A nanobody against a YecA family protein

The target was a YecA family protein from Halopseudomonas, possibly a single domain of it.

Target sequence: MHVFGIVLEDGEEGFFEDEHPRYLFLYEGLLSEVAEKLSVPALKSFDGFSKAEEIANENADSNDTIAWLSAYNDARDSCEPVWFDASEALGAVMPIKESIQQSLDESPDDNIEYLIESLEVLIEILASANERKSKFCMALM

Starting nanobody (VHH): QVQLVESGGALVQPGGSLRLSCAASGFTGRFEASRWYRQAPGKEREWVAGMEYDGSRTSYEDSVKGRFTISRDDARNTVYLQMNSLKPEDTAVYYCNVEAVEDYWGQGTQVTVSS

A model of the two together, with the target as the first chain:
């Protein structure tokens, strides 16, 4: 089971509950689609470990899950995360959330309602990190 | 509310082919995993094939490797099982299973391989 969580450079806690980053994982495609429409960065573009994924794909057969995960974990352990400014992410996530809220108002969906709550929690975490001058990255886990 | 509806089950001769479909409704995200199970009469349900969220990592039970292919059409929110070179021992009710916010199951579709 995967989640798309947040890692804070200063070591503070991100999400307290797995449901919010779980929804960010499940709806990553929708979030990217909305980001593209709005011409803002996709949430996935803040993944601090996308280089590790590339290395794993180059060094292991993706159909061999055990070998791929081993290569991915090795790559993550040997590399510093790519860190991003929380203010840049806020500039993307806030309009993405507002756009999805408009769609929810037109066509109610309980799962989309929870996704919006997950984005609100993410915005709170990013706002706090920005105030503390901590960088962040997203991470597939 | 999420619903899965399987279709495509039929009676076929040994060596024949079938394509099973599993259409999902009530969920607009991606699936963490998509799976096919089957249950022959008097037996327990067994895993047949699985596919990870990115569609590139697939796995198969040994007796179906090379004959069955799991696939997905994201635009239609539908999972498929292409079954080739069917054998009498493939006779079963086939169930779609997807993992998303929860685990969801379809009602099953009957496949019968008989001469």
């Amino acid at each position: 089971m995967h989640v798309f969580g947040i890692v804070l450079e200063d070591g503070e806690e991100g999400f307290f509950e797995d449901e919010h980053p779980r929804y960010l994982f499940l709806y990553e495609g929708l979030l990217s689609e909305v980001a593209e429409k709005l011409s803002v960065p996709a949430l996935k573009s803040f993944d601090g470990f996308s280089k590790a994924e590339e290395i794993a794909n180059e060094n292991a057969d993706s159909n061999d899950t055990i070998a791929w995960l081993s290569a991915y974990n090795d790559a993550r352990d040997s590399c510093e995360p790519v860190w991003f400014d929380a203010s840049e992410a806020l500039g993307a996530v806030m309009p993405i959330k507002e756009s999805i809220q408009q769609s929810l108002d037109e066509s109610p969906d309980d799962n989309i309602e929870y996704l919006i709550e997950s984005l609100e929690v993410l915005i709170e975490i990013l706002a706090s990190a920005n105030e503390r001058k901590s960088k962040f990255c997203m991470a597939l886990m | 509310q999420v619903q899965l509806v399987e279709s495509g089950g039929a009676l076929v001769q040994p060596g024949g082919s079938l394509r099973l479909s599993c259409a999902a409704s009530g969920f607009t995200g991606r699936f963490e995993a998509s799976r096919w199970y089957r249950q022959a009469p008097g037996k327990e349900r067994e895993w047949v094939a699985g596919m990870e969220y990115d569609g590139s990592r697939t796995s198969y039970e040994d007796s179906v490797k090379g004959r069955f292919t799991i696939s997905r059409d994201d635009a239609r929110n539908t999972v498929y099982l292409q079954m080739n070179s069917l054998k009498p021992e493939d006779t079963a009710v086939y169930y779609c299973n997807v993992e998303a916010v929860e685990d969801y199951w379809g009602q099953g579709t009957q496949v019968t391989v008989s001469s």

The site was mostly helical. It centered on target R22 to L30, where aromatic and aliphatic side chains lay between the charged R22 and E28, and extended to the N-terminal M1 and H2 and the regions around W68 and I112. Numbering is sequential along each chain and follows no antibody scheme. All structures and binding outcomes here came from computation, not experiment. Each round edited the parent sequence, meaning the best design up to that point.

1. E32F replaced a CDR1 glutamate that formed a salt bridge with target R22, hydrogen-bonded to the side chain and backbone of H2, and lay against M1 and F25. Predicted affinity was far lower, and the variant could not be placed reliably. Phenylalanine can make none of those polar bonds, which probably explained the loss.

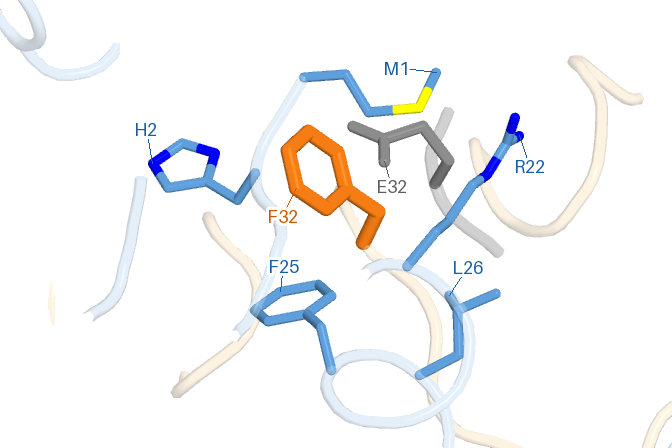
E32F, with the old side chain gray, the new one orange, and target M1, H2, R22, F25 and L26 blue. Dashes in these pictures mark polar contacts in a single prediction; the text follows the consensus of the predictions, so the two can differ.

2. G26A/Y53L changed a CDR1 glycine with no consistent target contact and a CDR2 tyrosine that rested on target H2 and F25. The pair was computed to be strongly unfavorable. No dependable binding mode emerged, and this round could not separate the two edits.

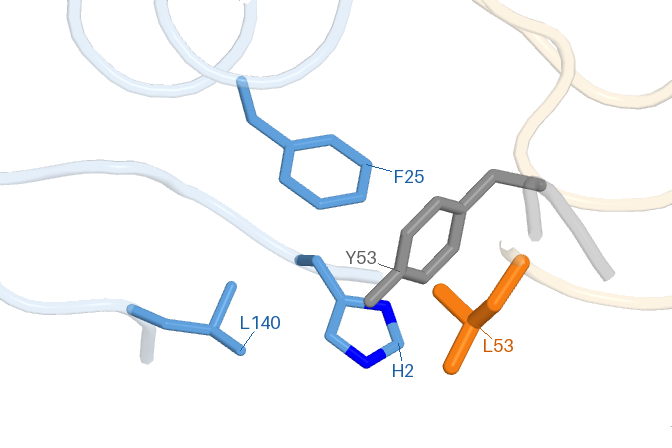
Y53L beside target H2, F25 and L140.

3. Y53S/V101W shortened the same tyrosine and enlarged a CDR3 valine that touched target Y23 and L26. Predicted affinity was much lower, with no well-defined complex. Loss of the tyrosine ring, crowding by tryptophan, or both could have been responsible.

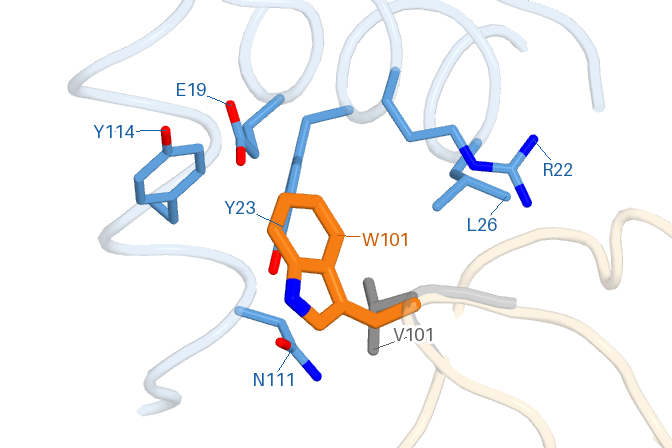
V101W overlaid on the parent's pose, near target R22, Y23, L26 and N111.

4. R30N replaced a CDR1 arginine that paired with target E28, packed against F25 and L26, and hydrogen-bonded to the backbone of both. The edit was computed to be highly unfavorable and left the docking uncertain. Asparagine, short and neutral, presumably supplied neither the salt bridge nor comparable packing.

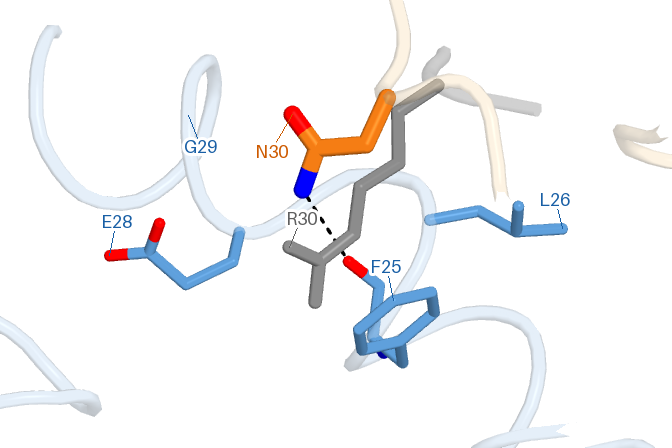
R30N with target F25, L26, E28 and G29.

5. R30F/Y53L put hydrophobic residues in place of two side chains that both touched target F25. Predicted affinity was lower. The nanobody adopted a different pose, with its F30 against target L26 and Y27 and its L53 lacking a steady partner, suggesting that the original pair helped set the orientation.

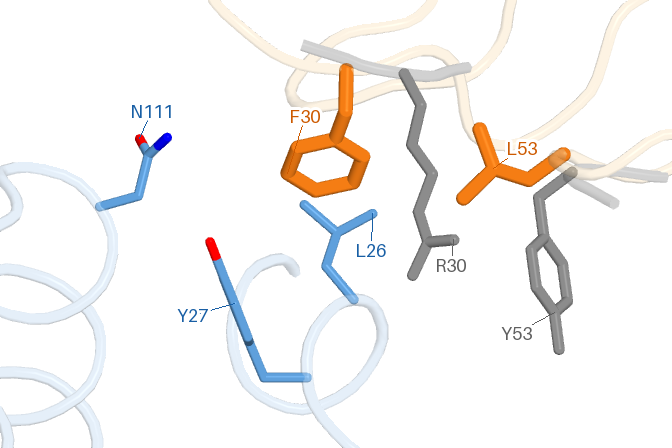
R30F/Y53L with target L26, Y27 and N111, the parent overlaid on the variant's pose.

6. Y53R exchanged the ring lying on target H2 and F25 for a flexible cation. This was computed to be very unfavorable, and no reliable pose resulted. Arginine was probably a poor substitute for a flat ring against those aromatic side chains.

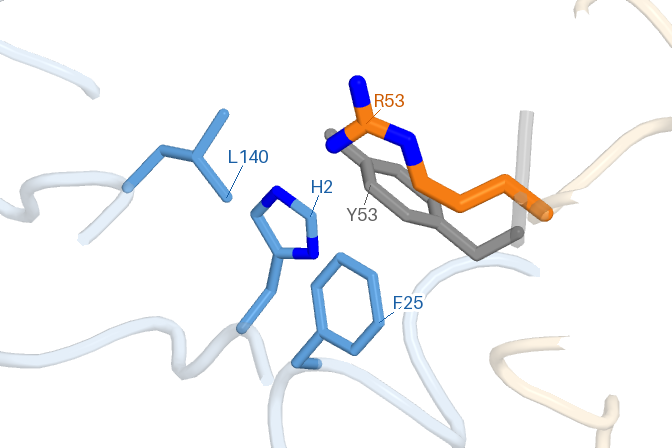
Y53R near target H2, F25 and L140.

7. Y53L, now alone, offered target H2 and F25 an aliphatic side chain in place of the tyrosine. Predicted affinity was far lower, and the complex was poorly defined. Hydrophobicity alone appeared insufficient here, and this edit could by itself have accounted for round 2.

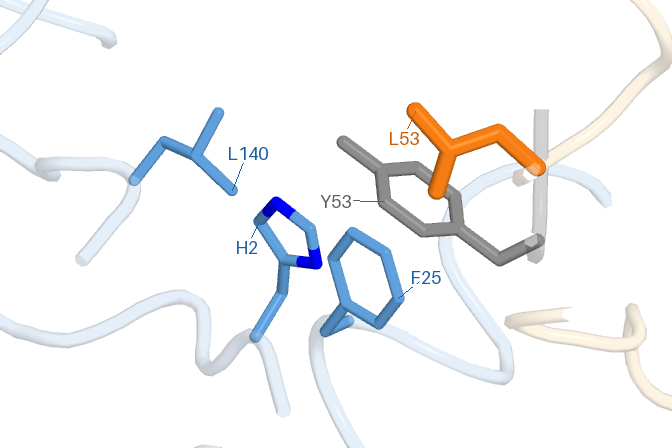
The single edit Y53L with target H2, F25 and L140.

8. R30I/A100Y removed the arginine paired with target E28 and enlarged a CDR3 alanine whose backbone hydrogen-bonded to target R22. Together they were computed to be strongly unfavorable. Without a trustworthy pose, the lost charge and the added bulk both remained possible causes.

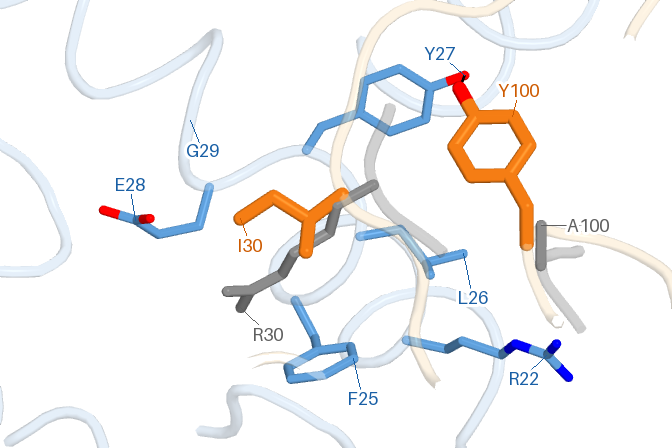
R30I/A100Y among target R22, F25, L26 and E28.

9. R30F/Y53D altered the binder's partners for target E28 and H2, both of which also contacted F25. The variant had much lower predicted affinity and no settled placement. It differed from round 5 only in having aspartate for leucine, so a negative charge at binder position 53 seemed even less suitable.

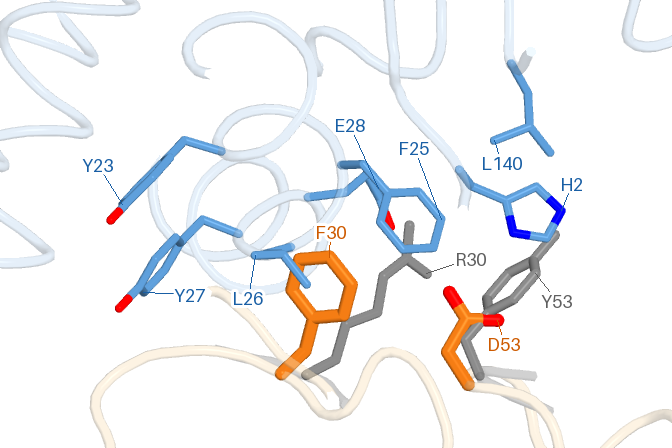
R30F/Y53D overlaid on the parent's pose, with target H2, F25, L26 and E28.

10. T28V/E52L changed a CDR1 threonine that grazed target Y27 and I112, and a CDR2 glutamate with no regular partner on the target. Predicted affinity was lower. Binder V28 packed against target Y27 and binder L52 brushed target T65, contacts that did not explain the decline.

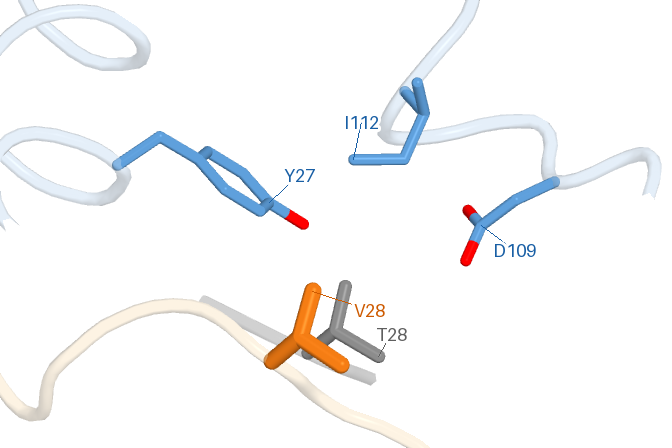
T28V beside target Y27, D109 and I112.

11. R30I, by itself, replaced the arginine spanning target F25, L26 and E28. It was computed to be unfavorable. Isoleucine kept the packing and the backbone-to-backbone hydrogen bond with target L26, and binder F27 gained contact with that leucine. The salt bridge and the bond to the target F25 backbone were gone, which was the likely cost, while the retained packing may explain why this was milder than R30N.

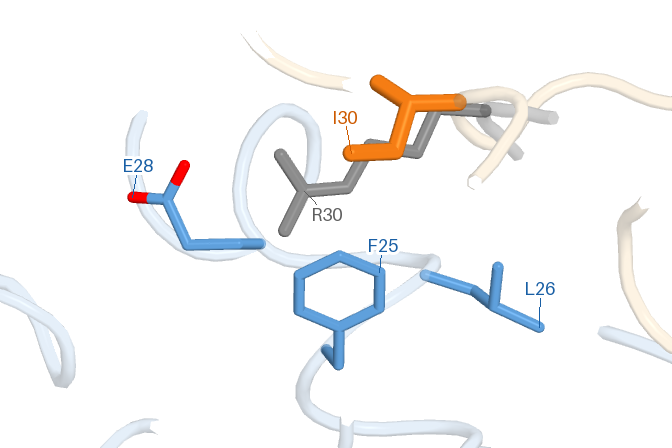
R30I with target F25, L26 and E28.

12. T28W/V101T, still made on the starting design, enlarged the threonine that skimmed target Y27 and I112 and introduced a hydroxyl where valine met target Y23 and L26. Predicted affinity was higher, and this became the parent sequence. Binder W28 lay against target I112, while binder T101 packed against target Y23 and N111 and hydrogen-bonded to the latter. Either the broader nonpolar surface or the new bond could have helped.

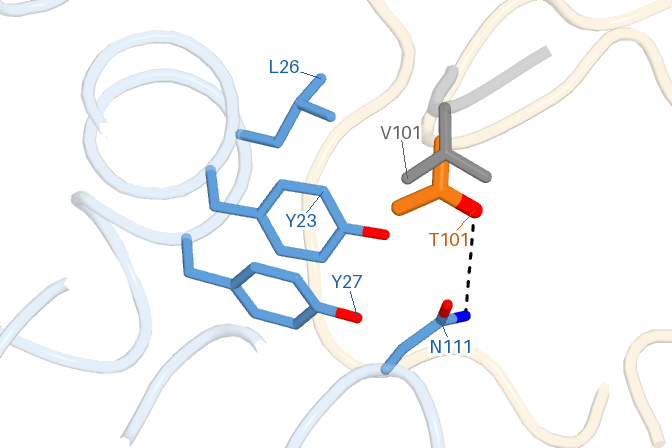
V101T among target Y23, L26, Y27 and N111.

13. F27I/R30H replaced the CDR1 phenylalanine that leaned on target Y27 and the arginine that reached target E28. The combination was computed to be highly unfavorable, with no convincing docking. Histidine is shorter and mostly neutral, so a lost salt bridge was plausible, although F27I may have contributed.

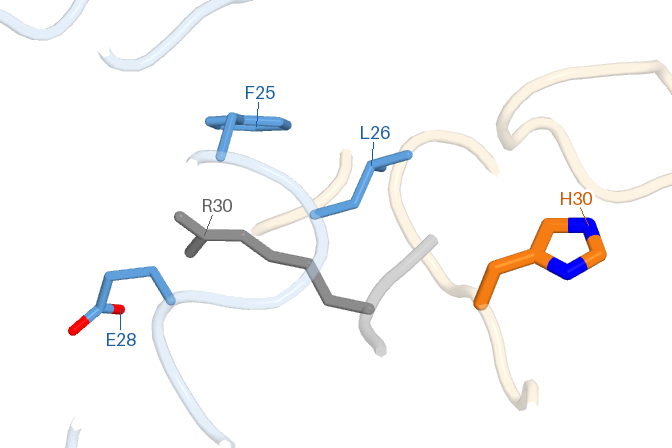
R30H overlaid on the parent's pose, near target F25, L26 and E28.

14. G29F placed a ring on a CDR1 glycine that only lightly touched target L26 and Y27. Predicted affinity was far lower, and the binding geometry became uncertain. There may have been no room for a side chain, or the loop may have needed glycine's backbone freedom.

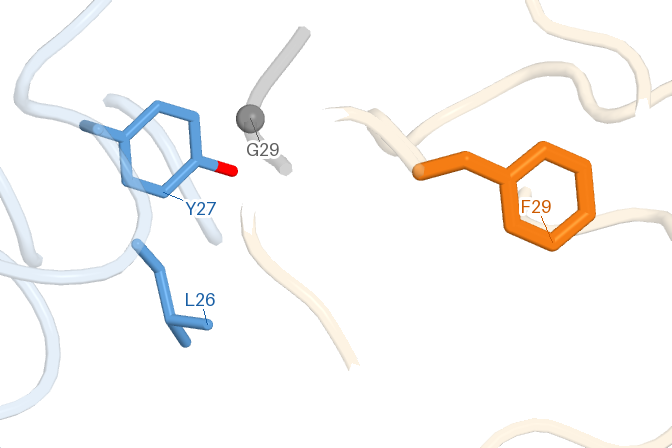
G29F overlaid on the parent's pose, beside target L26 and Y27.

15. T101V reverted the threonine that touched target Y23 and bonded to N111, leaving binder W28 in place. The reversion was computed to be unfavorable. Valine retained only the contact with target Y23. Because the two side chains are similar in size, this pointed to the hydroxyl and its hydrogen bond as useful, and T101 stayed.

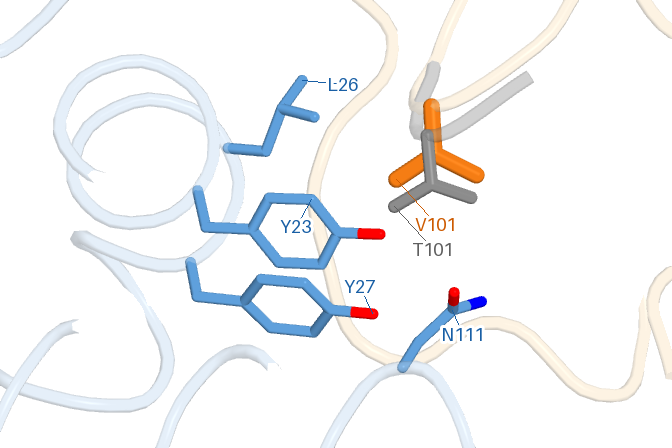
T101V with target Y23, L26, Y27 and N111.

16. F27Y added a hydroxyl to the binder ring that rested on target Y27. The edit was computed to be favorable and joined the parent sequence. The new tyrosine made only glancing contacts with target L26, Y27 and N111, so the interface offered no clear reason for the gain.

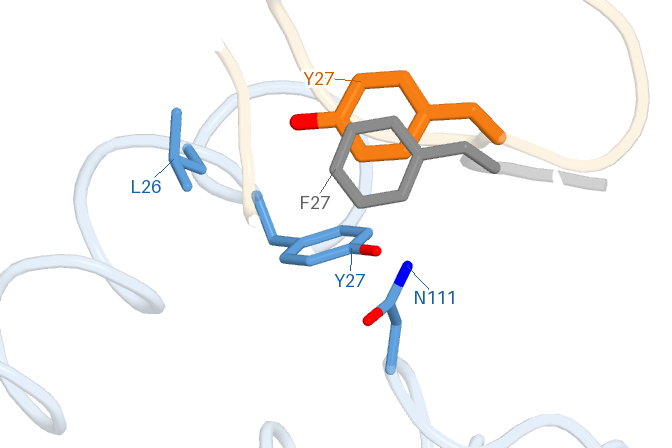
F27Y near target L26, Y27 and N111.

17. Y27F/E32D reverted that lightly engaged tyrosine and shortened the glutamate bonded to target H2 and R22. Predicted affinity was lower. Binder F27 again rested on target Y27, and binder D32 kept the hydrogen bonds and salt bridge, but binder T101 lost its bond to target N111. Undoing round 16 may have been enough, so the effect of aspartate remained unresolved.

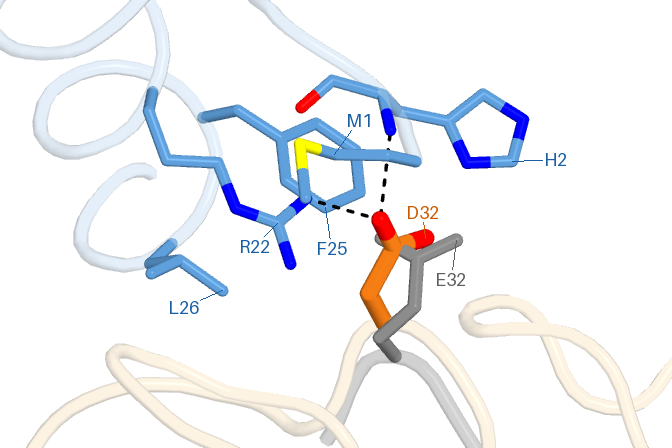
E32D with target M1, H2, R22, F25 and L26.

The best design was that of round 16, carrying F27Y/T28W/V101T. Its interface was modelled with confidence, and its predicted affinity was far higher than that of the start.

Final sequence: QVQLVESGGALVQPGGSLRLSCAASGYWGRFEASRWYRQAPGKEREWVAGMEYDGSRTSYEDSVKGRFTISRDDARNTVYLQMNSLKPEDTAVYYCNVEATEDYWGQGTQVTVSS

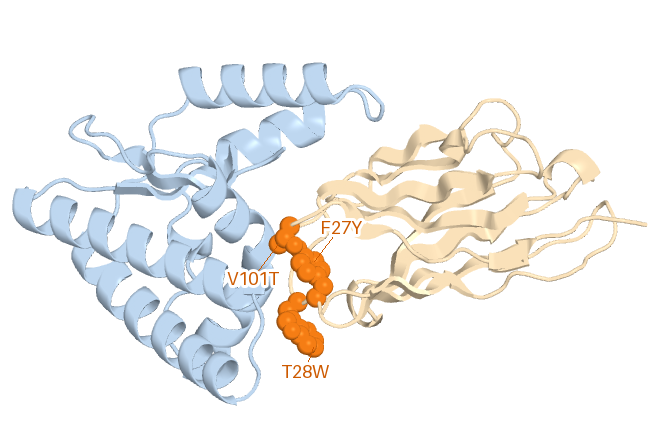
The final complex, with the target pale blue, the binder pale orange and the F27Y/T28W/V101T side chains as orange spheres.

The predictions favored a binder that packed around target F25 and L26 while matching the charges on either side. That meant a long cation, binder R30, for target E28, an acid, binder E32, for target R22 and H2, and an aromatic ring, binder Y53, against target H2 and F25. In CDR3 they favored the small hydroxyl side chain of T101 for target N111. The A100 backbone bond to target R22 and the packing of binder R57 against target S62 and W68 completed that arrangement, though neither was tested alone. Tyrosine was preferred to phenylalanine at binder position 27, and binder W28 was accommodated against target I112 without its own benefit being isolated. The predictions argued against replacing binder R30 or Y53, and against putting a bulky hydrophobic ring at binder position 29 or 32.